# A nanobody series against a PqqD family protein

A tyrosine on a helix, near a strand with backbone available for pairing, was the landmark of this binding site. It belonged to our target, a PqqD family protein from the Terrabacteria group. All structures and binding effects here were model predictions, and experiments might tell a different story.

The target sequence: MKLKSSFVTHNTDAEHVMISVDSQAFSGLVRSNSTAAYIVEMLKAGATESQLVGACLERYEVDELEAQAGVAYVLEMLRAIDALDE

The starting nanobody (VHH), our binder: EVQLVESGGGVVQPGGSLRLSCAASGFTIGDHIMYWYRQAAGIERELIASIYGDAYWLYVDSVKGRFTISRDNSENTMYLQMNSLRAEDTGLYYCAKKARRGRTLAITASELDYWGQGTLVTVSS

Backbone model:
């Protein structure tokens, strides 16, 4: 699965923002925490859900259930606004 | 019993600010996707913002950069900070949720099961 090119990200130390540039499903702005932004950035190159969970386990002090829930939460949001190419 | 009670509406001049509150009871606000909708006269309710857990905050184009959605789990309350208000922001503001935790963003008002009574915001000179 991969982030659609119609979504553009802007990340700084203070905030993480994604906007829809040319989307039929959603026109607006999503602000996220750094964890959600990390997952979204990995999806720019493409990843499986398993790869996203593995990356979160390596980067954060969380157990597998927390990582799975966090990844699923972000993917659900991205699917709701039609931001994923699966 | 699930209840949502909005407050903080009022009359304000263009360029002003208001902070709306949505006090929740009968459920834990942090466990659900929460929504702000508004309704201007003669128009259907429109989504303006939503909050997904601690991970992300969604805003439609008409309010982005001016409105901030947030929540306080200890108070079981959601907020909408509204800055740089314009005449077009006049309307009834509602908080809402689905009955169950869902995977899909509510696209239309008919998808939401619980609504507050609304709080009126009037932006006029």
């Amino acid at each position: 699965m991969k982030l659609k090119s119609s979504f553009v990200t802007h990340n700084t130390d203070a905030e993480h923002v994604m906007i829809s540039v040319d989307s039929q499903a959603f026109s607006g702005l999503v602000r996220s925490n750094s964890t959600a932004a990390y997952i979204v950035e990995m999806l720019k190159a493409g990843a499986t859900e398993s790869q996203l969970v593995g990356a979160c386990l390596e980067r954060y002090e969380v157990d597998e259930l927390e990582a799975q829930a966090g990844v699923a939460y972000v993917l659900e949001m991205l699917r709701a606004i039609d931001a994923l190419d699966e | 019993e699930v209840q949502l009670v909005e407050s903080g509406g009022g009359v304000v001049q263009p360029g002003g600010s208001l902070r709306l509150s949505c006090a929740a009871s009968g459920f834990t606000i942090g466990d659900h996707i929460m929504y702000w909708y508004r309704q201007a006269a003669g128009i259907e309710r429109e989504l303006i913002a939503s909050i997904y857990g601690d991970a992300y905050w969604l805003y439609v184009d008409s309010v982005k950069g001016r409105f901030t959605i947030s929540r306080d789990n200890s108070e079981n309350t959601m907020y909408l900070q509204m800055n740089s208000l314009r005449a077009e922001d006049t309307g009834l503001y509602y908080c809402a949720k689905k009955a169950r935790r869902g995977r899909t963003l509510a696209i239309t008002a008919s998808e939401l099961d619980y609504w507050g009574q609304g709080t009126l915001v009037t932006v006029s000179s």

Residues were numbered sequentially along each chain, rather than by an antibody scheme. At the start, the binder's CDR2 and nearby framework formed backbone hydrogen bonds along the target's stretch from Ser27 to Asn33, while side chains from CDR2 and CDR3 met the helix bearing target Tyr73. Each variant carried one binder mutation and was compared with the template, the best design up to that point.

## 1. p.Tyr56Glu

The mutation p.Tyr56Glu was expected to reduce affinity. In the template, this CDR2 tyrosine rested against target Ser32, Tyr73 and Met77, bridging strand and helix. Glutamate replaced its ring with a negative charge, probably a poor match for that largely nonpolar spot, although the variant could not be placed reliably on the target. The template kept Tyr56.

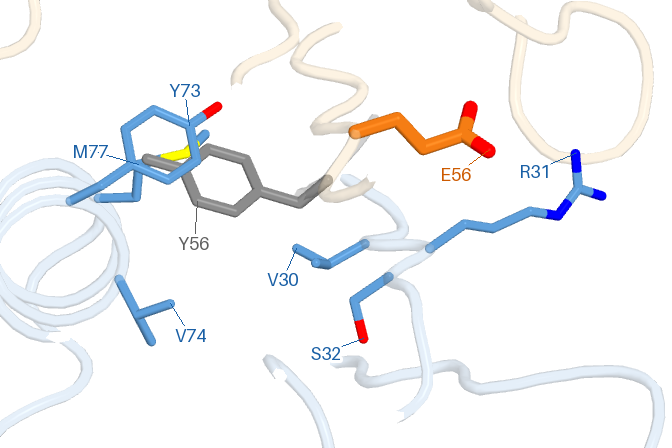
Binder p.Tyr56Glu, with the old side chain in gray, the new one in orange and target residues, including Ser32, Tyr73 and Met77, in blue. Throughout, dashed lines are the polar contacts of just the one model drawn; a bond that most other predictions lack is treated as absent in the text.

## 2. p.Leu58Val

With p.Leu58Val, also in CDR2, predicted binding was weaker. Leucine had made hydrophobic contact with target Phe26 and Val30. Valine, shorter by a carbon, may have lacked the reach to do the same, but the variant's binding geometry was too uncertain to confirm this. Leucine stayed.

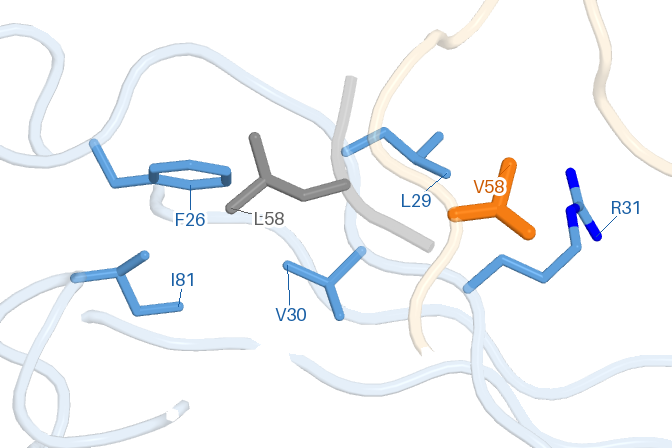
Binder p.Leu58Val beside target Phe26, Val30 and Ile81.

## 3. p.Ala55Ser

The p.Ala55Ser variant was predicted to bind more weakly and was set aside. This CDR2 alanine had shared a backbone hydrogen bond with target Asn33, which serine could in principle also make. No dependable pose emerged, so a cost for bringing a polar hydroxyl into the interface remained only a possible explanation.

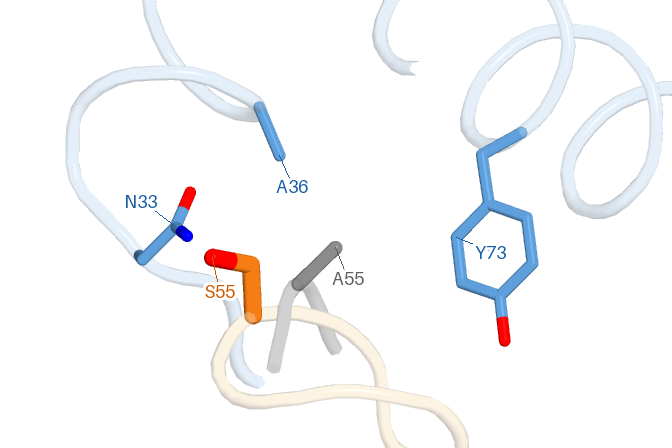
Binder p.Ala55Ser, laid onto the template's pose, with target Asn33, Ala36 and Tyr73.

## 4. p.Trp57Tyr

Predicted affinity was lower for p.Trp57Tyr. The CDR2 tryptophan had paired its backbone with target Arg31 while lying against both Arg31 and Ser32. Tyrosine's smaller ring presumably covered less of that strand, though this variant's contacts could not be assigned with confidence. The template was unchanged.

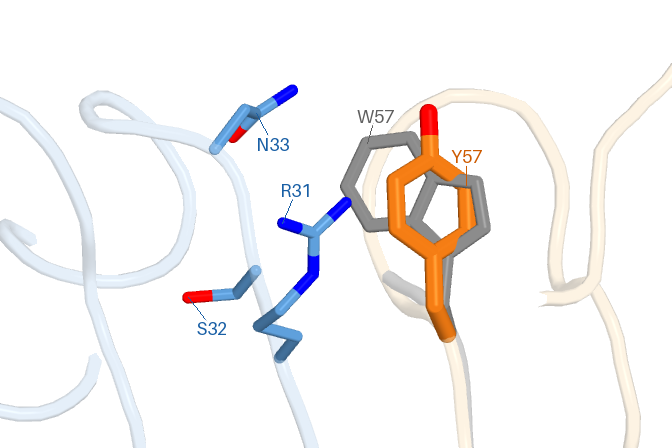
Binder p.Trp57Tyr alongside target Arg31, Ser32 and Asn33.

## 5. p.Leu58Arg

The mutation p.Leu58Arg was expected to reduce affinity greatly, and it was dropped. Where leucine had met target Phe26 and Val30, the binder now carried a long, positively charged side chain, and no reliable complex was obtained. Burying a charge on a hydrophobic patch is costly, which could explain a larger penalty than valine incurred.

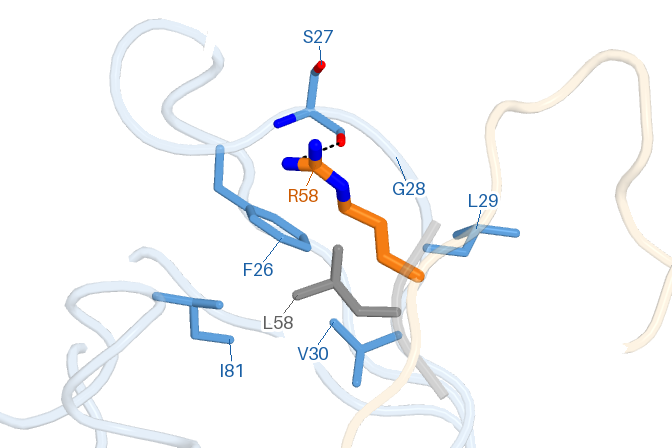
Binder p.Leu58Arg near target Phe26, Gly28, Val30 and Ile81.

## 6. p.Leu58Phe

For p.Leu58Phe, predicted binding was weaker, so the template retained leucine. Phenylalanine preserved the hydrophobic character facing target Phe26 and Val30, yet the variant's placement was uncertain. Taken with valine and arginine, this suggested that the patch was selective about shape as well as polarity, with a rigid ring fitting less well than leucine.

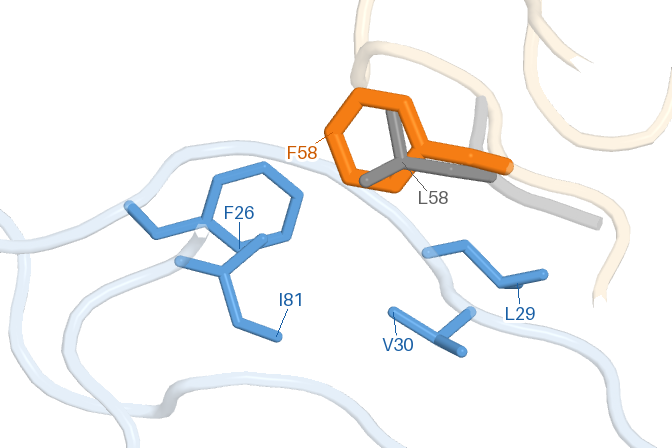
Binder p.Leu58Phe with target Phe26, Leu29, Val30 and Ile81.

## 7. p.Ala55Ile

The p.Ala55Ile variant was predicted to bind far more tightly and became the template. Isoleucine kept alanine's backbone hydrogen bond to target Asn33. Elsewhere, binder Arg103 gained contact with target Ala72, while binder Tyr56 lost contact with target Tyr73.

These changes alone did not explain so large an effect. A bigger nonpolar side chain may have filled space beside the helix, and its branched shape may have favored an extended backbone. Either idea was compatible with the setback from small, polar serine.

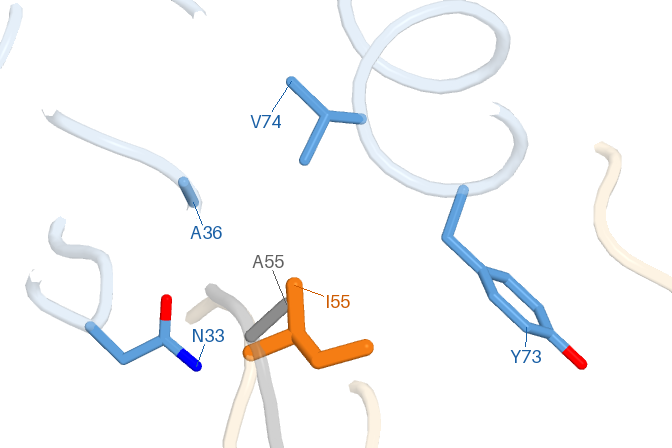
Binder p.Ala55Ile among target Asn33, Ala36, Tyr73 and Val74.

## 8. p.Tyr59Asn

Predicted affinity was much lower with p.Tyr59Asn, which was not carried forward. This CDR2 tyrosine had formed a backbone hydrogen bond with target Leu29, whereas the variant had no trustworthy pose. Since asparagine offered the same backbone groups, that bond alone could not explain the result. The tyrosine side chain perhaps helped hold the segment in position.

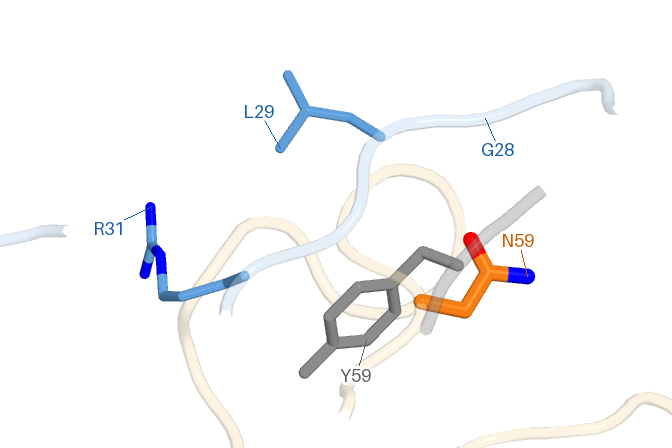
Binder p.Tyr59Asn next to target Gly28, Leu29 and Arg31.

## 9. p.Leu105Ile

In CDR3, p.Leu105Ile was expected to reduce affinity. The template's leucine touched both Met77 and Ala80 on the target helix. Isoleucine kept only Met77, and nearby binder Ile107 also lost its contact with target Ala80. Moving the branch closer to the backbone apparently loosened the loop's fit against the helix, and leucine was retained.

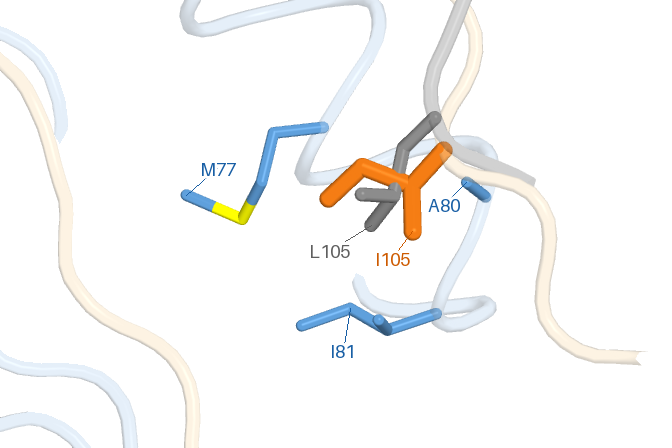
Binder p.Leu105Ile facing target Met77, Ala80 and Ile81.

## 10. p.Tyr59Leu

The p.Tyr59Leu variant was predicted to bind far more weakly and was discarded. The binder shifted, with Leu59 lying against target Met77 in place of tyrosine's backbone pairing with target Leu29. Binder Ile33 now touched target Tyr73, and binder Ser50 hydrogen-bonded to it.

Meanwhile, binder Ile55 and Trp57 lost their backbone bonds to target Asn33 and Arg31, respectively, and binder Tyr56 left target Met77. The new contacts seemed a poor exchange for the strand pairing.

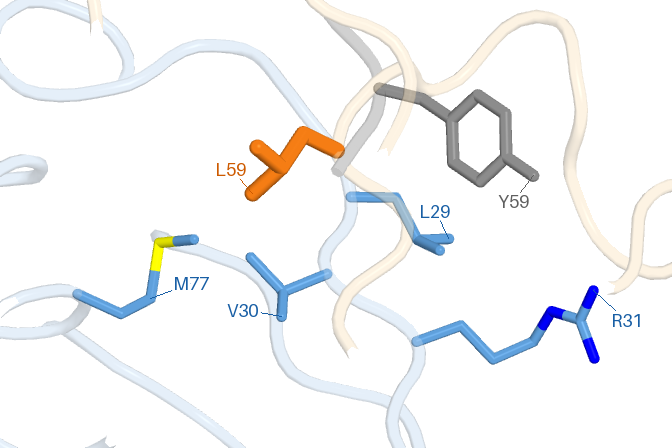
Binder p.Tyr59Leu with target Leu29, Val30, Arg31 and Met77.

## 11. p.Trp57Tyr

On the template containing Ile55, p.Trp57Tyr gave weaker predicted binding. This time the contacts could be compared: tyrosine kept both the backbone bond and the packing with target Arg31, but lost tryptophan's contact with target Ser32. That supported the idea that the broader indole ring covered the strand better. Tryptophan remained.

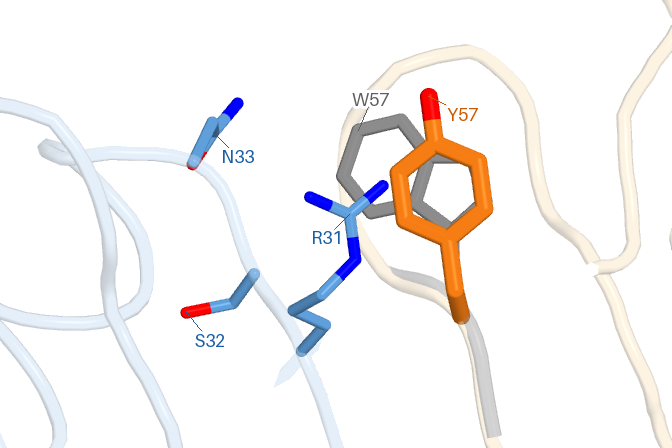
Binder p.Trp57Tyr beside target Arg31, Ser32 and Asn33.

## 12. p.Tyr52Phe

The CDR2 mutation p.Tyr52Phe was expected to enhance affinity, and it joined Ile55 in the template. Both the old and new rings leaned against target Tyr73, so the contacts offered no direct explanation. Removing the hydroxyl may have spared the cost of partly burying a polar group while preserving the aromatic packing.

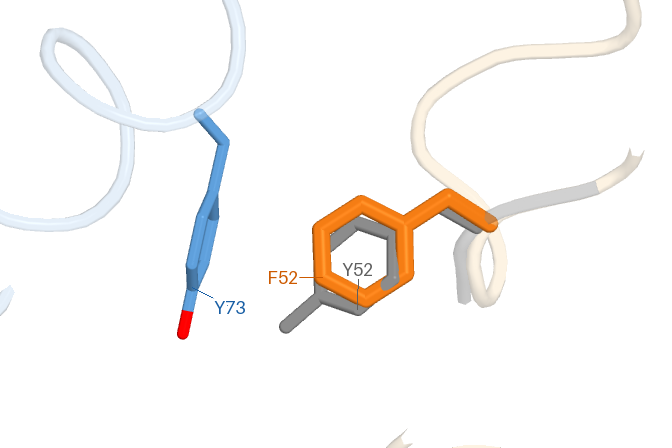
Binder p.Tyr52Phe with target Tyr73.

## 13. p.Ile107Tyr

With p.Ile107Tyr in CDR3, predicted affinity was lower. Isoleucine had only grazed target Ala25, Ala80 and Ile81, and tyrosine brushed just the latter two. Binder Leu105 also lost its contact with target Met77. The bulkier ring may therefore have disturbed a neighbor without gaining a hold of its own. The template kept Ile107.

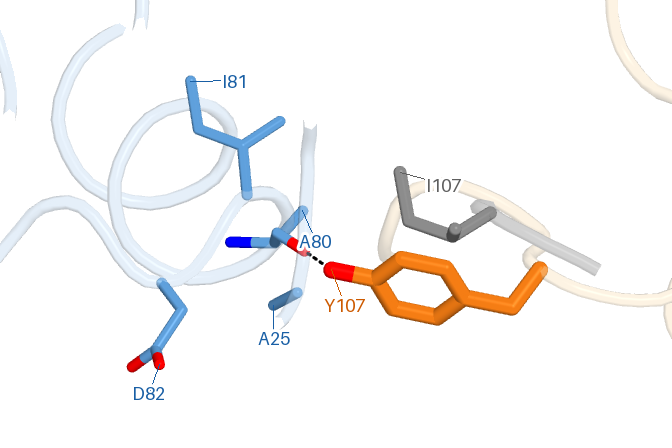
Binder p.Ile107Tyr near target Ala25, Ala80, Ile81 and Asp82.

## 14. p.Tyr56Glu

On the template containing Phe52 and Ile55, p.Tyr56Glu made predicted binding much weaker and was not kept. Tyrosine had been nestled against target Ser32 and Met77, and glutamate again left the binder without a convincing placement. Both backgrounds pointed to the same inference, that a carboxylate was a poor substitute for a ring beside the target's methionine.

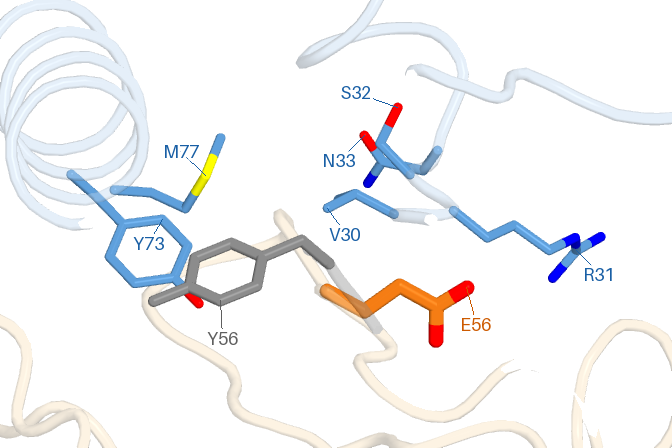
Binder p.Tyr56Glu amid target Val30, Ser32, Tyr73 and Met77.

## 15. p.Tyr59Phe

The mutation p.Tyr59Phe was expected to reduce affinity sharply, so tyrosine stayed. The pose shifted, and Phe59 met target Val30 and Met77 instead of pairing with target Leu29. As with leucine, binder Ile33 and Ser50 engaged target Tyr73, the backbone bonds to target Asn33 and Arg31 disappeared, and binder Tyr56 lost target Met77.

Only a hydroxyl had been removed. Purely hydrophobic residues here perhaps favored the shifted arrangement, while asparagine's result suggested that polarity without the ring was also insufficient.

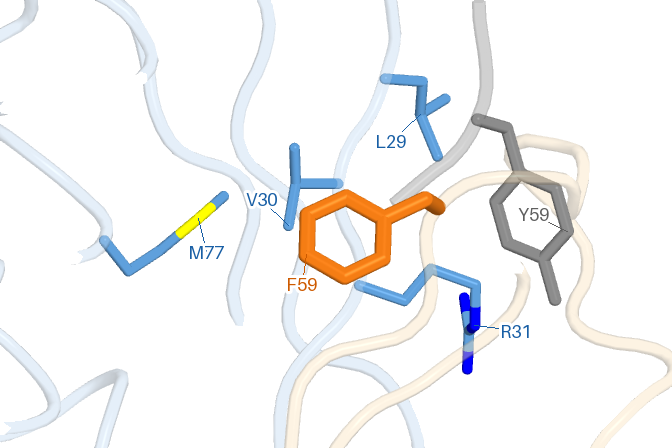
Binder p.Tyr59Phe near target Leu29, Val30, Arg31 and Met77.

## 16. p.Arg103Phe

Predicted binding was stronger with p.Arg103Phe, and this CDR3 variant became the template. Arginine and phenylalanine contacted the same target residues, Ala72, Tyr73 and Glu76, so no new partner accounted for the gain. Despite the nearby glutamate, arginine's role had apparently been packing, which a less flexible, nonpolar ring may have performed better.

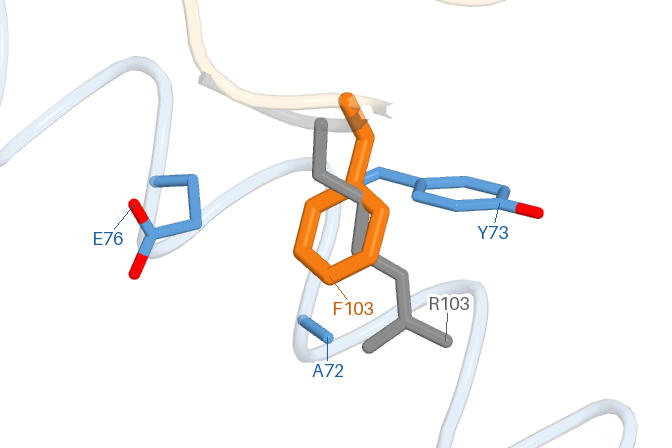
Binder p.Arg103Phe facing target Ala72, Tyr73 and Glu76.

## 17. p.Thr108His

The mutation p.Thr108His left predicted affinity essentially unchanged. Neither threonine nor histidine at this CDR3 position made persistent contact with the target, which probably explained why the difference in size and chemistry mattered so little. The template retained threonine.

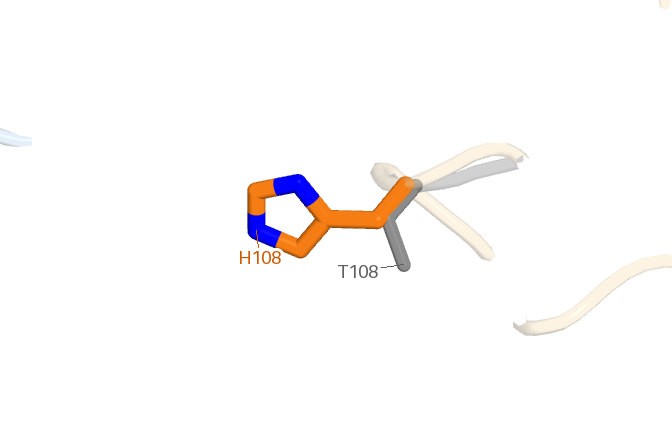
Binder p.Thr108His, with no target residue close enough to be drawn.

## What the predictions favored

The best design combined p.Tyr52Phe, p.Ala55Ile and p.Arg103Phe. It was predicted to bind far more tightly than the starting nanobody, and its interface was modelled with confidence.

Its sequence: EVQLVESGGGVVQPGGSLRLSCAASGFTIGDHIMYWYRQAAGIERELIASIFGDIYWLYVDSVKGRFTISRDNSENTMYLQMNSLRAEDTGLYYCAKKARRGFTLAITASELDYWGQGTLVTVSS

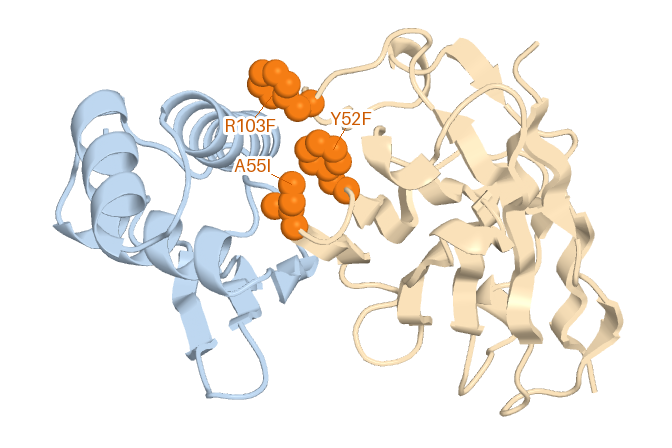
The whole final complex, with the target in pale blue, the binder in pale orange and the side chains that differ from the start as orange spheres.

The predictions favored a binder that preserved backbone pairing along the target's strand and its flanking loops. Binder Ile55, Trp57, Tyr59 and Asp61 paired with target Asn33, Arg31, Leu29 and Ser27, respectively. Binder Asp54 also bonded to target Asn33, and binder Lys64 lay against target Leu29, though these two and Asp61 were never varied.

Around target Tyr73, the preference was for substantial nonpolar side chains: phenylalanine at binder positions 52 and 103 and isoleucine at 55, all of which touched that tyrosine in the final complex. Elsewhere, the binder did best with Tyr56 against target Ser32 and Met77, the broad Trp57 over target Arg31 and Ser32, and Leu58 on target Phe26 and Val30. Binder Leu105 and Ile107 supplied aliphatic contact around target Ala80.

The largest predicted losses in affinity came from placing a charge at binder position 56 or 58, or from replacing Tyr59, even with phenylalanine. The predictions also disfavored serine at 55, a smaller ring at 57, a change in leucine's shape at 58 or 105, and tyrosine at 107. Overall, they favored closely fitted hydrophobic packing on the helix that left the strand pairing intact.